Side-chain swaps in a nanobody against kynurenine formamidase

The target is kynurenine formamidase (BNA7) from Scheffersomyces stipitis.

Target sequence: MSEKIVFYGKEQLQRIRIFNYSESNDKTLIVLHGGGWRDPRNSYNDFEDMANYILEEKKATNINIIGIDYRLSPFIKHPVHLIDVLTAFRYILENYKTGQLSIVGHSVGATLLLEILNYVEIIQTGLEQLETSEPSIEELQTLFDFISKNLTFKTMYFLDGIYDVRALLEEYPSYDFFVKSAFVSTVAIEEASQLSWKQHNEAFKIAVDKYEILHSLEDELLSLNQPKLFAKYLQDRKIECSFRTGNWGEHEQVYRSQAVSEHVLQNM

Starting nanobody, numbered sequentially rather than by an antibody scheme: EVQLVESGGGLVQPGGSLRLSCAASGFTFDELYMTWVRQAPGKGLEWVATINQDGEQTDYVDSVKGRFTISRDNAKKSLYLQMNSLRAEDTAVYYCARWGKLKEAMWFDYRGQGTLVTVSS

Backbone model:
Amino acid sequence: MSEKIVFYGKEQLQRIRIFNYSESNDKTLIVLHGGGWRDPRNSYNDFEDMANYILEEKKATNINIIGIDYRLSPFIKHPVHLIDVLTAFRYILENYKTGQLSIVGHSVGATLLLEILNYVEIIQTGLEQLETSEPSIEELQTLFDFISKNLTFKTMYFLDGIYDVRALLEEYPSYDFFVKSAFVSTVAIEEASQLSWKQHNEAFKIAVDKYEILHSLEDELLSLNQPKLFAKYLQDRKIECSFRTGNWGEHEQVYRSQAVSEHVLQNM
Amino acid sequence: EVQLVESGGGLVQPGGSLRLSCAASGFTFDELYMTWVRQAPGKGLEWVATINQDGEQTDYVDSVKGRFTISRDNAKKSLYLQMNSLRAEDTAVYYCARWGKLKEAMWFDYRGQGTLVTVSS
């Protein structure tokens, strides 16, 4: 596996890791880490075991694996994490032949996957609440135009995710420390949560063929409440999804599970 | 062994200043975000300020913005909090902390006894 690092922006965390790449490969797996929007010890390297399982142990062919890092709170706030992820995708799609894309998002990475589905309103509303001019309106529109024309997914894998931040804080009030570091205000938290769930009478902004919800029964930080809420949300929109559980380790171990890696490999 | 040792607290009148220090050892100090948290009598921990690895990015709770300055010296493995224009509501035990993982129950990994700051006439 490669240690190659490429920067999609000027900041140190605006980077991707190329675990491997060949332009002849017709599938690409993107891996998107969690860490509560804040923990610099979480990175694209969280998925080294998954990449090693797929590429070295199973010797899968025809698959690229690329990991995305993004800027962290408290120094940036929602929606800047999401803007970084979309900017990373633009960079990847401009510079690499990816073939069919699939993506794994762990914890907050799964939150970001949910936000990608309706990124325009989420980003626009979030930027209004930051009261900032970066990115410019023109830069943002250019990014949105590119993403709308070029980004689709075969499979999105949501691994031990956070989906409804309001419900999360009701269940675990002590988690407010990491949530508050990622959002400018309680209003911003409520708006981001509502936009993810309430204003989706229309088709999602990003086409996705398959939705896979995975949750470890041994996760000590997140109950099954979060994935059940998300599964119900998809069902209410008449979107078919797979919801699976297993004994795949604790919250920071689930993305190291061979069973999880095998499931991802088999369903790309 | 990870150690974080706070110092510099004391009794000060409103409007006064104090500088808190934290000596760190047992880990690679310059690879981590560092944080000050405080605990007022009878209350929970409150985040005060965070600084990134090279000190170029900082953030503060609104109630201390403009009055407090977080800084670090990576060569000395030390974290600092300059506190100016102190108010009675700043009275608390102040802890130096590593920016902790979610599993650690708090987002802050503090190990020391803290240093008491009392702001009183």

Every structure and outcome here is a computer prediction, and none is a laboratory measurement.

1. The first variant swaps M to N at position 106 in the binder's CDR3, where methionine has no lasting contact with the target. The swap is predicted to be tolerated, with no real gain, so the starting design remains the parent, the best so far. Asparagine makes no lasting contact either, which may be why little changes.

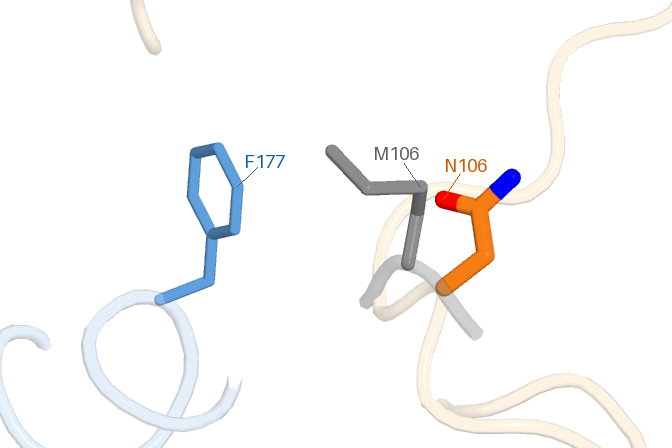
M to N at position 106 with target F177, showing the old side chain in gray, the new one in orange and the target in blue. In every panel, a dashed line is a polar contact in that particular model; the text follows the consensus of the predictions, so the two can differ.

2. Next is G to E at position 100, a CDR3 glycine whose backbone hydrogen-bonds to target R38. Predicted affinity is far lower, and the swap is dropped. The model cannot place this binder reliably, so there are no new contacts to read. A likely explanation is that the loop needs glycine's small size or backbone freedom, even though nearby target arginines might seem to invite an acid.

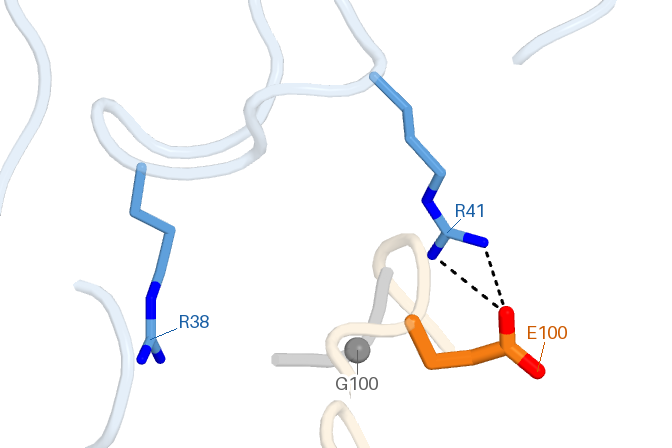
G to E at position 100, with target R38 and R41.

3. Back at the methionine that lacks a steady partner, the swap is M to T at position 106. This variant comes out ahead in the prediction and becomes the parent. Threonine only grazes target R38 and F177, but binder D109 gains a salt bridge to target R41, while binder W107 and F108 lose their packing on target F178 and F177, respectively. Since asparagine brings no benefit, threonine's branched shape may matter more than its polarity, perhaps by resettling the loop.

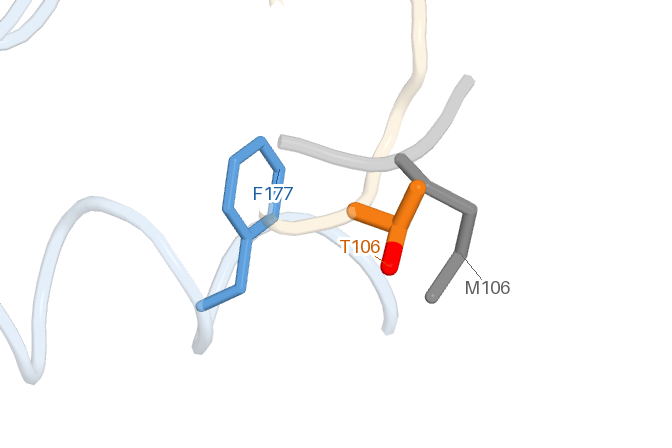
M to T at position 106, with target F177.

4. In CDR2, T to I at position 50 replaces a threonine lying against target P74 and F75. Predicted affinity is about level, and the parent stays. Isoleucine covers the same residues, while binder K101 gains a salt bridge to target D39 and binder D59 loses its bridge to target K77. These shifts may roughly cancel.

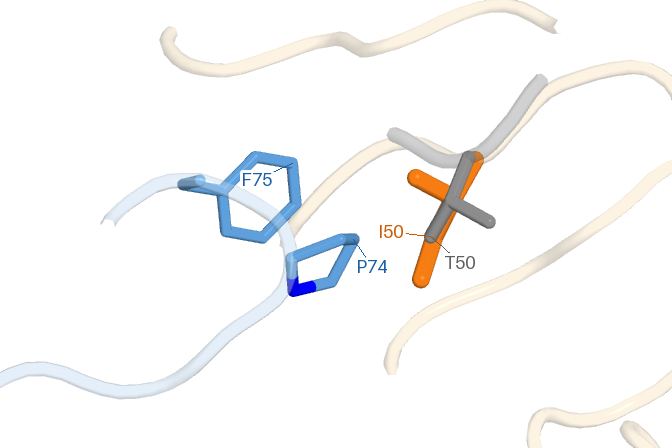
T to I at position 50, with target P74 and F75.

5. The same threonine, resting on target P74 and F75, now goes from T to A at position 50. This is predicted to boost binding greatly and is carried forward. Alanine keeps the contact with F75 and gives up P74, so added contacts do not explain the gain. Threonine and isoleucine both branch close to the backbone, and removing that bulk may let the target's ring sit more comfortably.

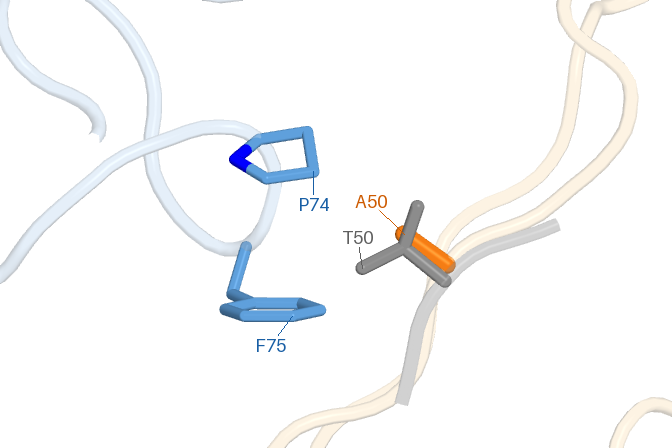
T to A at position 50, with target P74 and F75.

6. Two CDR2 swaps come together, I to M at position 51 and T to I at position 58, both at residues that just brush target F75. The pair falls far behind in the prediction and is discarded. The new side chains still only brush F75, but binder A50 shifts from target F75 to P74, binder L102 leaves target G36, and binder W107 loses its backbone hydrogen bond to target R38. This suggests a change in how the whole binder sits, though neither swap can be blamed individually.

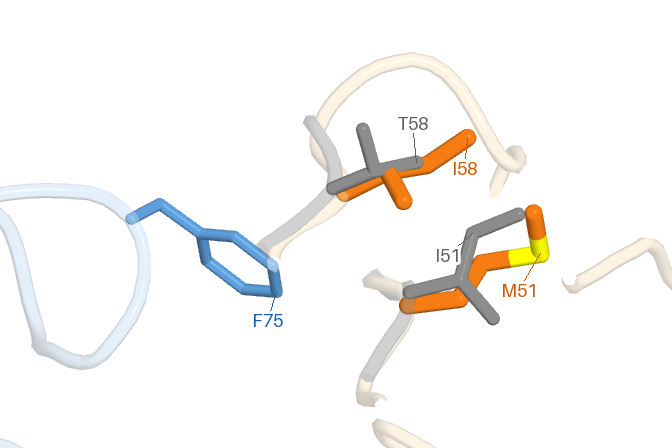
I to M at position 51 and T to I at position 58, with target F75.

7. A to M at position 105 lengthens a CDR3 residue in faint contact with target S174 and F177. By the model, the variant is about as likely to bind as the parent, which is retained. Methionine reaches Y175 on a target helix, but binder D59 loses its salt bridge to target K77, possibly offsetting the new packing.

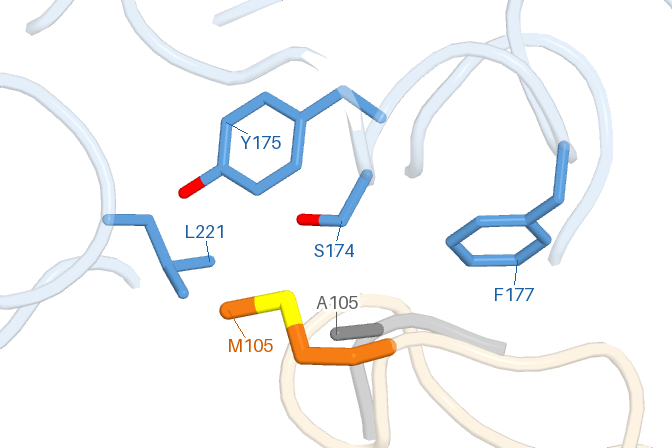
A to M at position 105, with target S174, Y175, F177 and L221.

8. This variant combines K to N at position 101 with A to M at position 105. The parent's lysine lies along target R41, and its alanine skims target S174 and F177. Together the swaps are predicted to diminish binding, and neither is kept. Methionine again meets target Y175, while asparagine makes only glancing contact with target R38, D39 and R41. Because the methionine alone is neutral, the loss points to position 101, where lysine's long chain probably supplies packing that asparagine cannot.

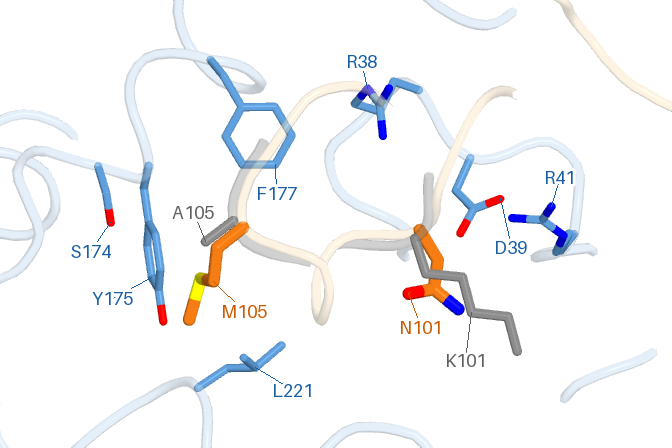
K to N at position 101 and A to M at position 105, with target R38, D39, R41, S174, Y175, F177 and L221.

9. Q to K at position 57 is paired with A to K at position 105. The CDR2 glutamine rests on target F75, and the alanine lightly touches target S174 and F177. Predicted affinity is higher, making this the new parent. Binder K57 keeps the F75 contact and adds a salt bridge to target E11, while binder K105 lies against target Y175. Lysine offers both a hydrocarbon stem for aromatic rings and a charged tip for acids. The salt bridge is a plausible source of the gain, but neither swap is tested alone.

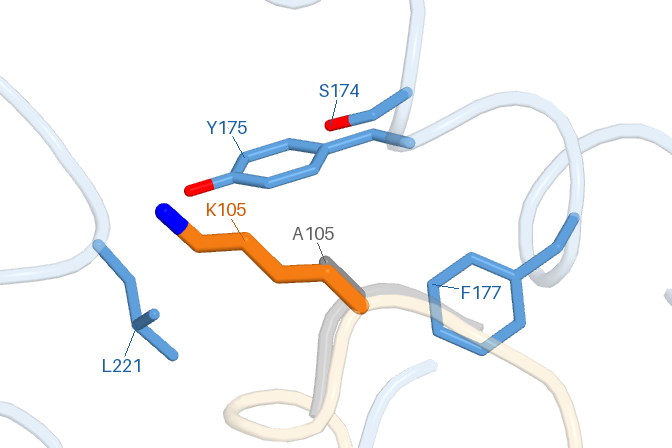
A to K at position 105, with target S174, Y175, F177 and L221.

10. I to V at position 51 trims a residue at the fringe of target F75. The prediction is essentially unchanged, so isoleucine stays. Valine makes the same marginal contact, and binder D59 picks up packing on F75. A similar branched, hydrophobic side chain probably preserves the shape of CDR2.

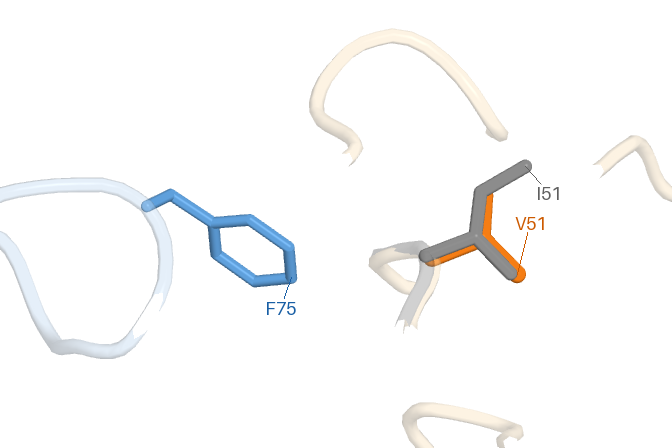
I to V at position 51, with target F75.

11. In CDR1, L to S at position 32 removes a leucine that scarcely reaches target R41 in this parent. The swap is predicted to be tolerated but is not adopted. Serine has no persistent contact with the target, which suggests that the leucine contributes little.

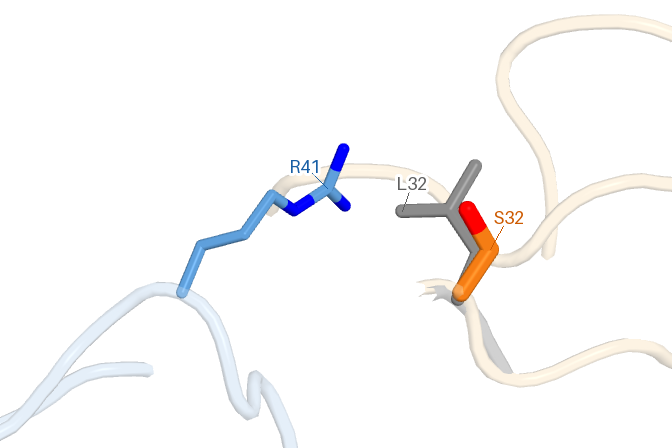
L to S at position 32, with target R41.

12. L to Y at position 32 puts a ring in place of that same leucine at the edge of target R41. The variant comes out even in the prediction, and the parent stands. Tyrosine also only grazes R41, although binder L102 gains contact with target F177. With small and large residues faring alike, position 32 appears peripheral.

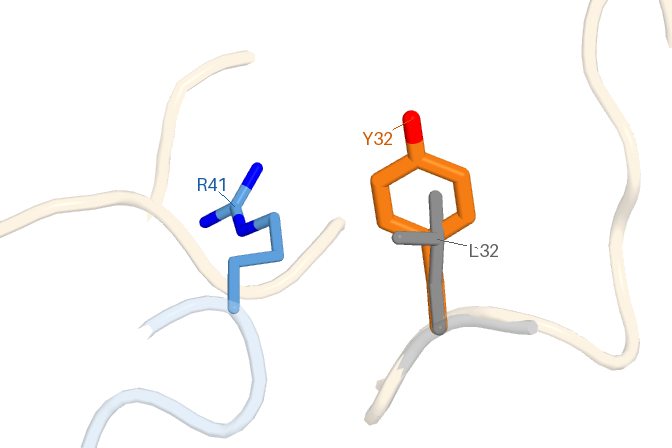
L to Y at position 32, with target R41.

13. G to H at position 100 revisits the glycine whose backbone bonds to target R38. This is predicted to be severely damaging, and glycine is retained. Histidine packs against target R41 and hydrogen-bonds to it, but the R38 bond is gone. Binder W99 also loses its backbone bond to R41, binder K101 its packing there, and binder L102 its contact with target G36. As with glutamate, a side chain here probably disrupts the close fit of CDR3.

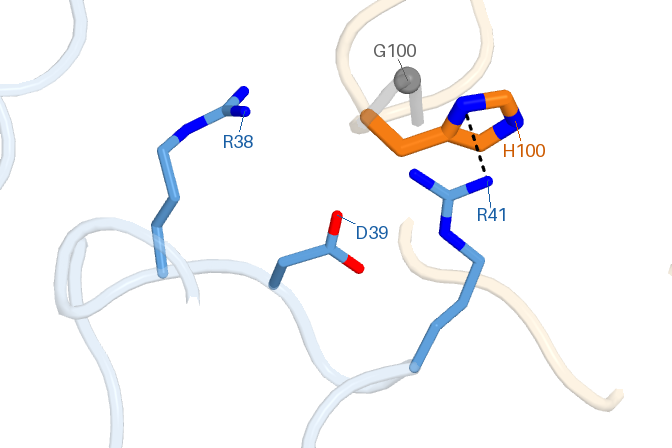
G to H at position 100, with target R38, D39 and R41.

14. I to W at position 51 enlarges the CDR2 isoleucine that skims target F75. By the model, this variant is far less likely to bind, and it is set aside. No reliable bound arrangement emerges, so contacts cannot explain the result. Given that valine is tolerated, tryptophan may simply be too bulky for the structure supporting CDR2.

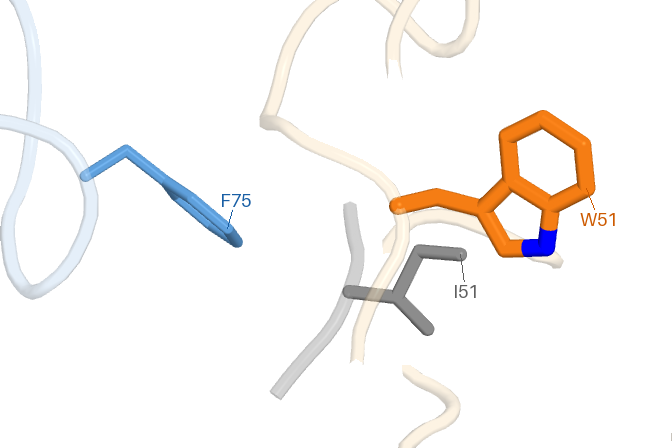
I to W at position 51, with target F75.

The best design overall is variant 9, which is far ahead of the start in the prediction and has a confidently modelled interface. It carries T to A at position 50, Q to K at position 57, A to K at position 105 and M to T at position 106.

Final sequence: EVQLVESGGGLVQPGGSLRLSCAASGFTFDELYMTWVRQAPGKGLEWVAAINQDGEKTDYVDSVKGRFTISRDNAKKSLYLQMNSLRAEDTAVYYCARWGKLKEKTWFDYRGQGTLVTVSS

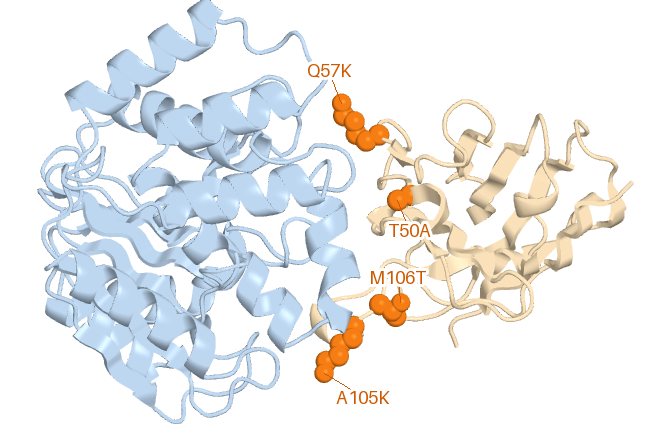
The whole final complex, with the target in pale blue, the binder in pale orange and side chains that differ from the start as orange spheres.

Against this target, the predictions favor a CDR3 that fits closely around target R38 and R41. That means glycine at binder position 100, backbone hydrogen bonds from binder W99, G100 and W107, a long side chain such as lysine at 101, and an acid at 109 to pair with target R41. Threonine is preferred at binder position 106. Binder L102, K105 and W107 supply nonpolar surface for target F178, Y175 and F177, respectively.

Around target F75, which binder Y33 and N52 help cover, the predictions favor a small alanine at position 50. The best design flanks this patch with complementary charges, binder K57 to target E11 and binder D59 to target K77, although the benefit of K57 is seen only together with K105. Binder position 32 is permissive, and position 51 accepts isoleucine or valine. The changes to avoid are adding a side chain at 100, shortening 101 to asparagine, placing tryptophan at 51, and combining methionine at 51 with isoleucine at 58.